# Nanobody mutations at the surface of a Bacillus YopX domain

The nanobody covered a surface made mostly of β-strands on a YopX protein domain-containing protein from the Bacillus cereus group. This patch combined exposed hydrophobic side chains with several acidic ones and extended onto a helix near the C-terminus. Every structure here was predicted, and every binding outcome was computed from those models rather than measured.

Target sequence: MRVNYRVWDKENNKWFKPTYEAYKGNLEELLLTANGDLVLRTIDGITHESSFPNRFEKVVFTGLLILKDGIEVAEKDIVHIVGVIPGVEMNDVGIVKFIDGSWMIEKIDGSNGWDLFQEGVEVEVIGNVFENPDLLKY

Starting nanobody: EVQLVESGGGLVQAGGSLRLSCAASGFISSIVYSGWYRQAPGKQRVVVASITRKDYTMYPDSVKGRFTISRDNAKNTVYLQMNSLKPEDTAVYYCAKLVTRYYMEYHWGQGTQVTVSS

Here is the predicted structure of the unmutated complex.
Amino acid sequence: MRVNYRVWDKENNKWFKPTYEAYKGNLEELLLTANGDLVLRTIDGITHESSFPNRFEKVVFTGLLILKDGIEVAEKDIVHIVGVIPGVEMNDVGIVKFIDGSWMIEKIDGSNGWDLFQEGVEVEVIGNVFENPDLLKY
Amino acid sequence: EVQLVESGGGLVQAGGSLRLSCAASGFISSIVYSGWYRQAPGKQRVVVASITRKDYTMYPDSVKGRFTISRDNAKNTVYLQMNSLKPEDTAVYYCAKLVTRYYMEYHWGQGTQVTVSS
């Protein structure tokens, strides 16, 4: 399993995008340390994320590919799961979370959920908690 | 390029009904979510109805039972039927659609005004 991630910038309310224009003094990138900490690199040097508490939220991709849409499901995506297996009918919207060692779809109210990786289901990404918080408010 | 056009807004008396339409230009087989949002003056834009590609619908309690979202895939159009309208439903109504083709992208309409007089 490869580790892939993206970073939400809570200060600017957008996904972090690196800037590689050092010739203009515009260098900004985020790096991961071996311990999984974020380090911000600029033209002036390197700053550990502890200097920006609560600014960045690292969001990992789960490895589940939605081939018809050409996307990968990520942590904290809002998804619609549909499926029928013996004794169980799934038709729910929930949030992708890593819980107790596995990827889960937790219902919006925080109650019961479904395994993200299972046979006989279809999963569609309809948003995420960062860009679409209104999908969580009723 | 995807463009969304809302229509069907206007002035209506309290207790009345309106049907909003959101037509998408072009062929959009990759729409996985459609939603109706509203923004009253001085308020944040909020969702009032949504429908997924697999027909899962969601409504906030403030409109549940009064508003119904539906879809006509042949016309690439999503509708919002609004019944039992109240003055507090007065807002600009926007449609939004999530298109996924190698990346996720939300498209928004320009909005249509709904005004409910008492």

Numbering runs sequentially along each chain, without an antibody scheme. Each round was built on and compared with the incumbent, the best design up to that point.

## Round 1: V32Q

The binder's V32, in CDR1, only grazed target residues D69, E124, V125 and I126. With glutamine there, the nanobody was predicted to bind far more weakly, and the starting design remained the incumbent. The complex could not be modelled reliably. Glutamine is longer and more polar than valine, so it may have been hard to accommodate beside the target's hydrophobic strand.

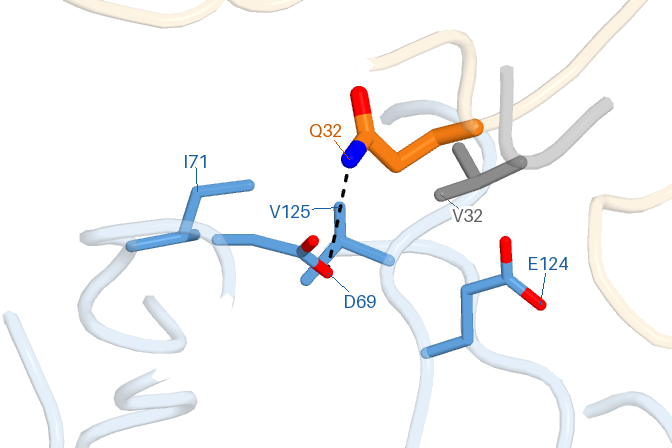
V32Q is shown with the old side chain in gray, the new one in orange, and target residues D69, I71, E124 and V125 in blue. Here and below, any dashes link polar atoms that lie close in one sampled model; the text follows the consensus of the predictions, so the two can differ.

## Round 2: R53H

In CDR2, R53 formed salt bridges with the target's D69 and E124, while lying close to the like charge of target K68. Predicted binding was much weaker with histidine, so arginine stayed. No dependable binding geometry emerged. Histidine is shorter and mostly uncharged at neutral pH, which probably left it unable to bridge the two carboxylates.

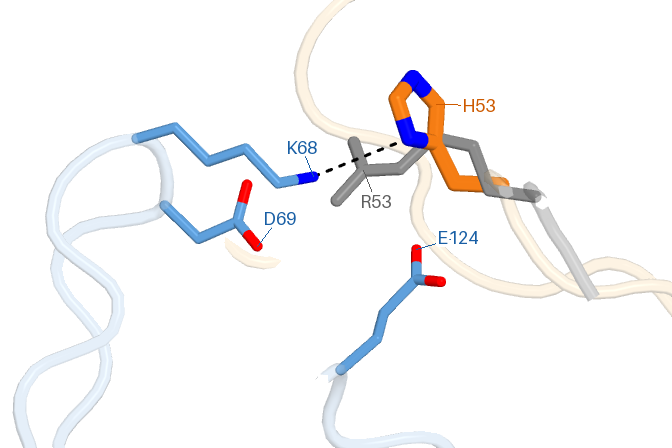
R53H is shown with target residues K68, D69 and E124.

## Round 3: Y33L+T100A

Y33 in CDR1 rested against the target's I126 and L135, and T100 in CDR3 hydrogen-bonded to target D69. The double mutant was predicted to bind far more tightly and became the incumbent.

L33 kept the contact with target L135, while A100 only brushed target D69 and I71. Elsewhere, binder V32 settled against target I126, Y37 gained a hydrogen bond to target D134, and Y103 met target W15. In exchange, binder L98 left target I126, and Y102 lost its contacts with target D69 and G70. The smaller side chains may have let the nanobody seat itself better, though neither mutation was tested alone.

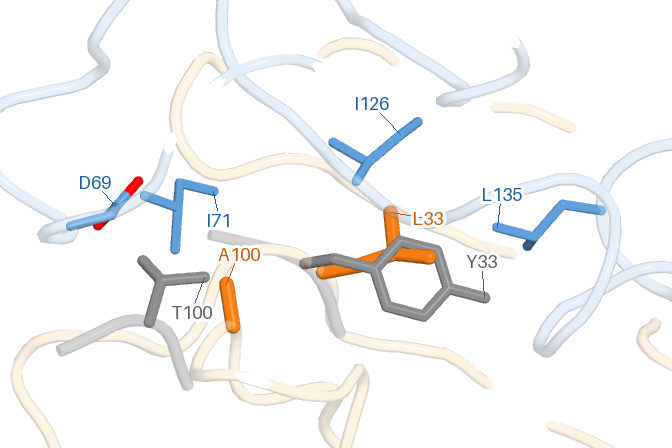
Y33L+T100A is shown with target residues D69, I71, I126 and L135.

## Round 4: M104Q

M104 in CDR3 lay across the target's V125, G127 and E131, with a backbone hydrogen bond to the last of these. Glutamine weakened the predicted binding and was not kept. Q104 held on to target E131 but lost the other two contacts, and new interactions from binder A100 and Y102 evidently did not compensate. A polar amide probably covered this stretch of strand less well than methionine's nonpolar side chain.

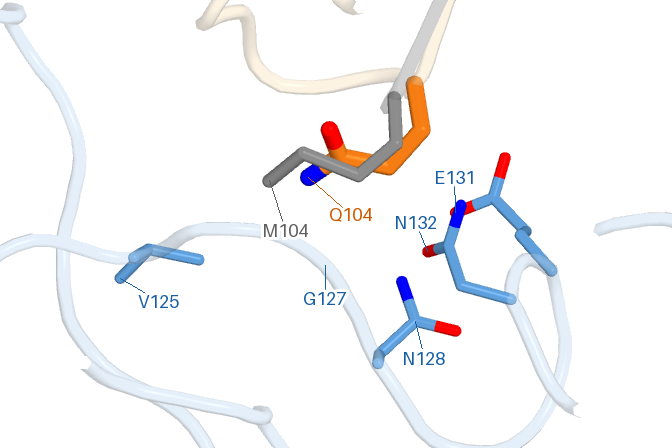
M104Q appears beside target residues V125, G127, N128, E131 and N132.

## Round 5: R101G

R101 in CDR3 made only marginal contact with target I71. The glycine variant was predicted to bind more tightly and took over as incumbent.

G101 itself remained peripheral, but binder A100 now leaned on target D69, the Y102 backbone hydrogen-bonded to target R6, and Y56 hydrogen-bonded to target D92. Glycine allows backbone angles that other residues disfavor, so the benefit may have come from letting the loop position its other residues.

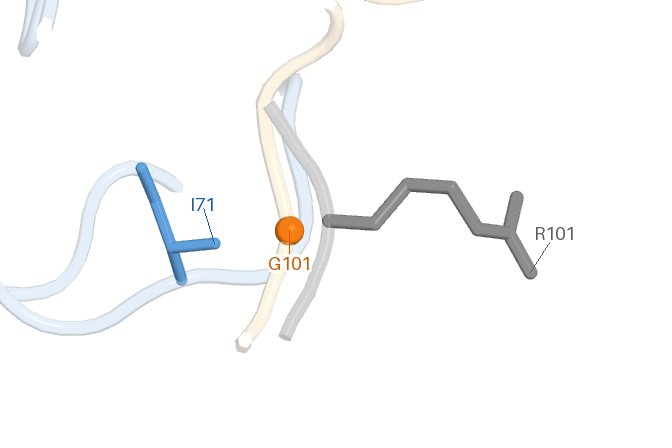
R101G appears beside target residue I71.

## Round 6: V32W

By now, V32 in CDR1 sat against target I126. Tryptophan gave a design predicted to bind much more weakly, leaving the incumbent in place. There was no trustworthy complex to inspect, but a plausible explanation is that the bulky indole could not fit the space valine occupied.

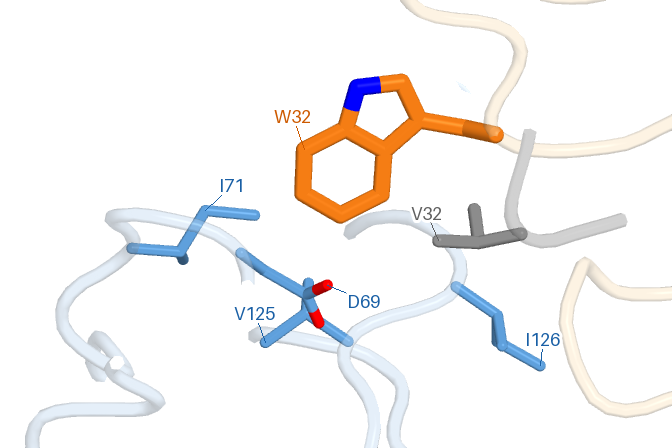
V32W is shown with target residues D69, I71, V125 and I126.

## Round 7: Y103S+Y106H

Both tyrosines belonged to CDR3: Y103 lay against target W15, and Y106 skimmed target E131, N132 and L135. Predicted binding was essentially unchanged, and the pair was not carried forward. S103 had only faint contact with target W15 and E131, as did H106 with target N132 and D134. Neither tyrosine seemed essential in this background, although opposing effects could have cancelled.

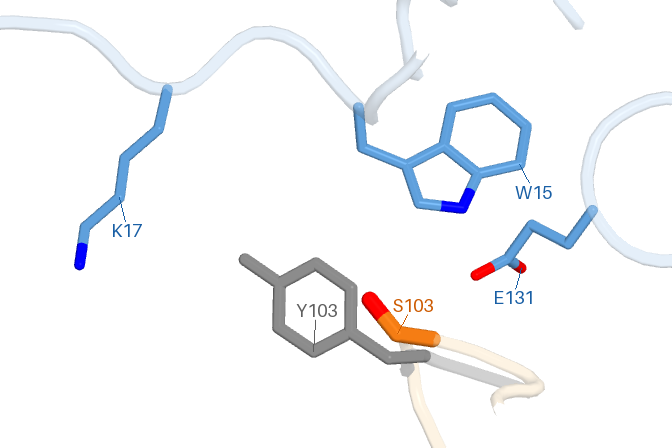
Y103S is shown with target residues W15, K17 and E131.

## Round 8: M104Y

In the incumbent, M104 covered target V125, I126, G127 and E131 and made backbone hydrogen bonds to target E131 and N132. The tyrosine variant was predicted to bind about as tightly, so methionine remained.

Y104 covered the same residues but lacked the bond to target N132. Binder Y103 gained contacts with target K14, W15 and E131, while S30 lost its hold on target D69 and Y37 its packing against target D134. Taken with the glutamine result, this suggested that the site needed nonpolar surface, which a ring could also supply.

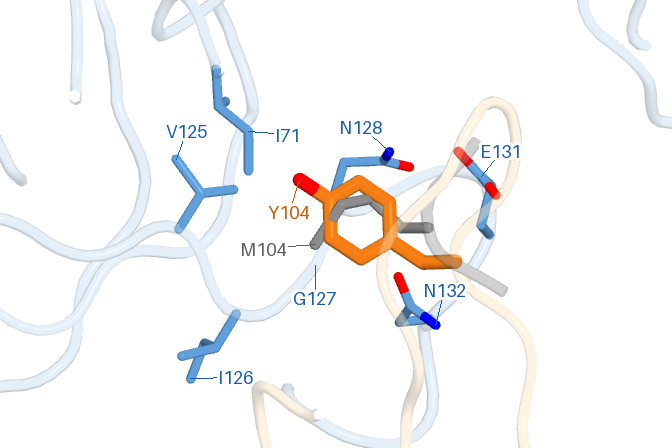
M104Y is drawn with target residues including V125, I126, G127, E131 and N132.

## Round 9: V32I

This mutation added one methylene group to the binder's V32, which rested on target I126. The result was predicted to bind more weakly and was set aside.

I32 still touched target I126, but binder S30 and A100 both lost contact with target D69, even as Y103 gained interactions elsewhere. Because isoleucine preserves valine's hydrophobicity and branching, size was the likeliest problem. That reading also fitted glutamine and tryptophan, both larger than valine.

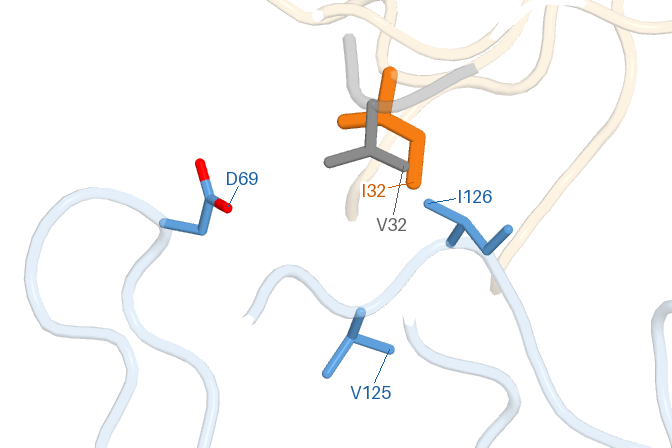
V32I appears beside target residues D69, V125 and I126.

## Round 10: Y103R

The binder's Y103 contacted W15 on the target. Arginine made no appreciable difference to predicted binding, and the incumbent stood. R103 gave up the tryptophan contact and formed a salt bridge with target E131. One interaction may have replaced the other, or, as the earlier serine-containing variant hinted, this position may simply have contributed little.

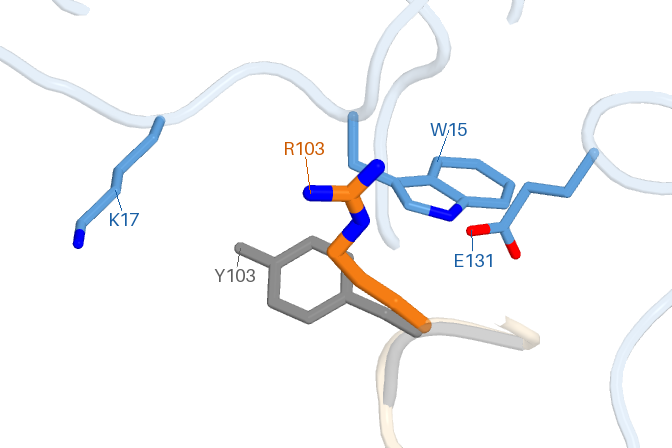
Y103R is shown with target residues W15, K17 and E131.

## Round 11: V32Y

Here tyrosine replaced the CDR1 valine that abutted target I126. Binding was predicted to be far weaker, and valine was retained. The variant could not be placed on the target with any certainty. As with the other larger residues at this position, crowding was the probable cause.

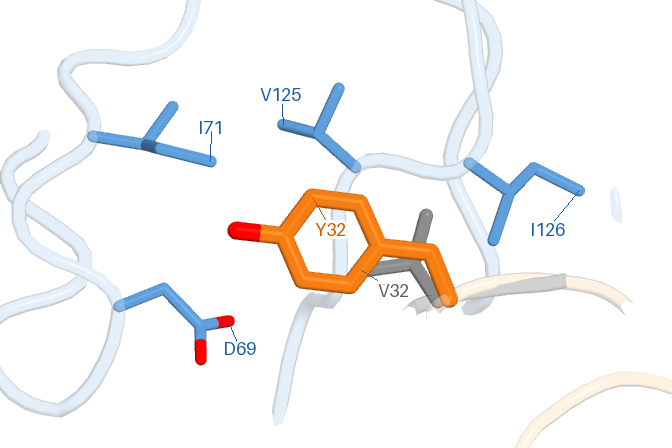
V32Y is drawn with target residues D69, I71, V125 and I126.

## Round 12: K54R

K54 in CDR2 ran along the target's V82, E122 and E124, forming a salt bridge with target E122. The two versions were predicted to bind about equally, so lysine stayed. R54 preserved the salt bridge and lay against target H80 and V82. Either long, positively charged side chain seemed able to serve this acidic site.

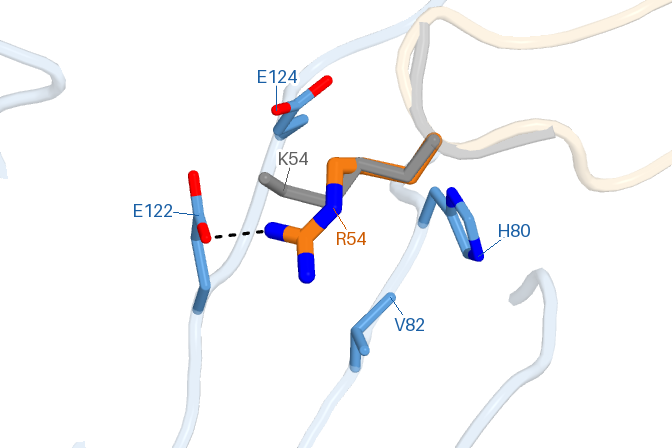
K54R appears beside target residues H80, V82, E122 and E124.

## Round 13: L98I

L98, near the start of CDR3, was in contact with target N132. With isoleucine, the nanobody was predicted to bind more tightly, making it the new incumbent.

I98 only lightly touched target I126, N132 and L135. Binder L33, however, now reached target I126, and Y103 met target K14 and hydrogen-bonded to the backbone of target W15. Binder Y102 lost its packing against target R6. The new residue's own contacts did not explain the gain, but moving the branch point nearer the backbone may have adjusted the surrounding loops.

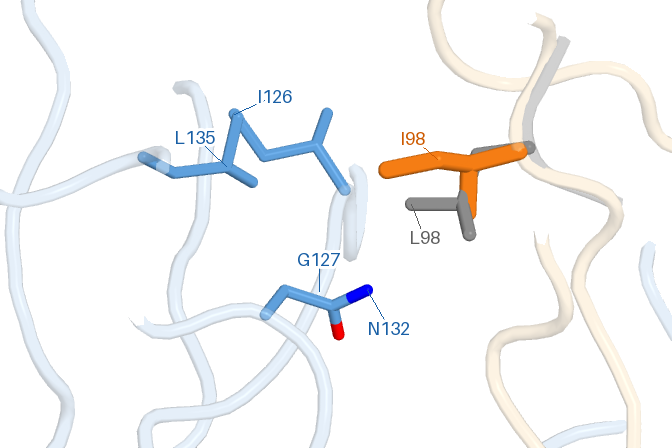
L98I is shown with target residues I126, G127, N132 and L135.

## Round 14: Y59F

Y59 in CDR2 had only a glancing contact with target Y138. Removing its hydroxyl left predicted binding about level, and the mutation was not adopted. F59 was just as peripheral, suggesting that the hydroxyl did little at the interface. Elsewhere, binder K54 gained a salt bridge with target E124, and S30 no longer pressed against target D69.

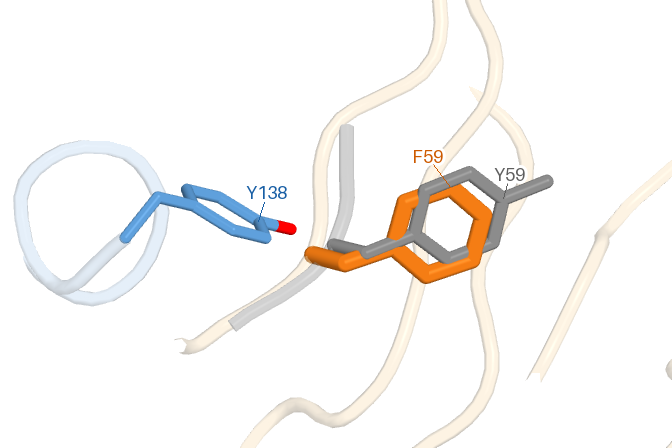
Y59F appears beside target residue Y138.

## Round 15: M58F

M58 in CDR2 nestled against the target's V93 and Y138. The phenylalanine variant was predicted to bind with similar strength, so the incumbent was kept. F58 retained both partners, and binder I98 gained contact with target N132. This hydrophobic patch apparently accepted either a flexible chain or an aromatic ring.

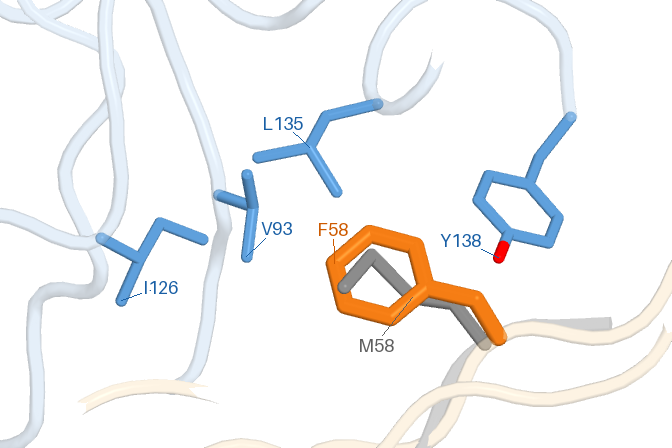
M58F is drawn with target residues V93, I126, L135 and Y138.

## The resulting design and what the target wants

The best design carried Y33L+L98I+T100A+R101G. It was predicted to bind far more tightly than the start, and its interface was modelled with confidence.

Final nanobody: EVQLVESGGGLVQAGGSLRLSCAASGFISSIVLSGWYRQAPGKQRVVVASITRKDYTMYPDSVKGRFTISRDNAKNTVYLQMNSLKPEDTAVYYCAKIVAGYYMEYHWGQGTQVTVSS

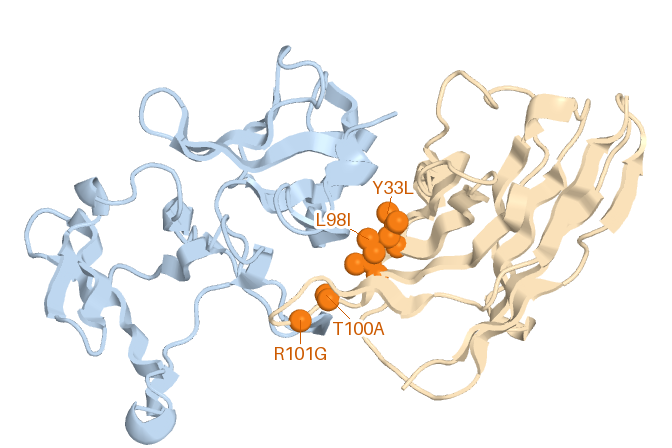
The whole final complex is shown with the target in pale blue, the binder in pale orange, and side chains that differ from the start as orange spheres.

The predictions favored compact hydrophobic residues around the target's I126 and L135: valine at binder position 32, isoleucine at 98, and leucine at 33, the last tested only together with alanine at 100. Larger side chains with nonpolar surface suited binder positions 104 (methionine or tyrosine) and 58 (methionine or phenylalanine).

Opposite the target's acidic D69, E122 and E124, the models favored long, positive side chains, with arginine at binder position 53 and lysine or arginine at 54. Glycine was preferred to arginine at 101, while binder positions 59, 103 and 106 tolerated the changes tried. On this computed evidence, the things to avoid in the binder were a residue larger than valine at 32, the loss of the salt bridges at 53, and a polar amide at 104.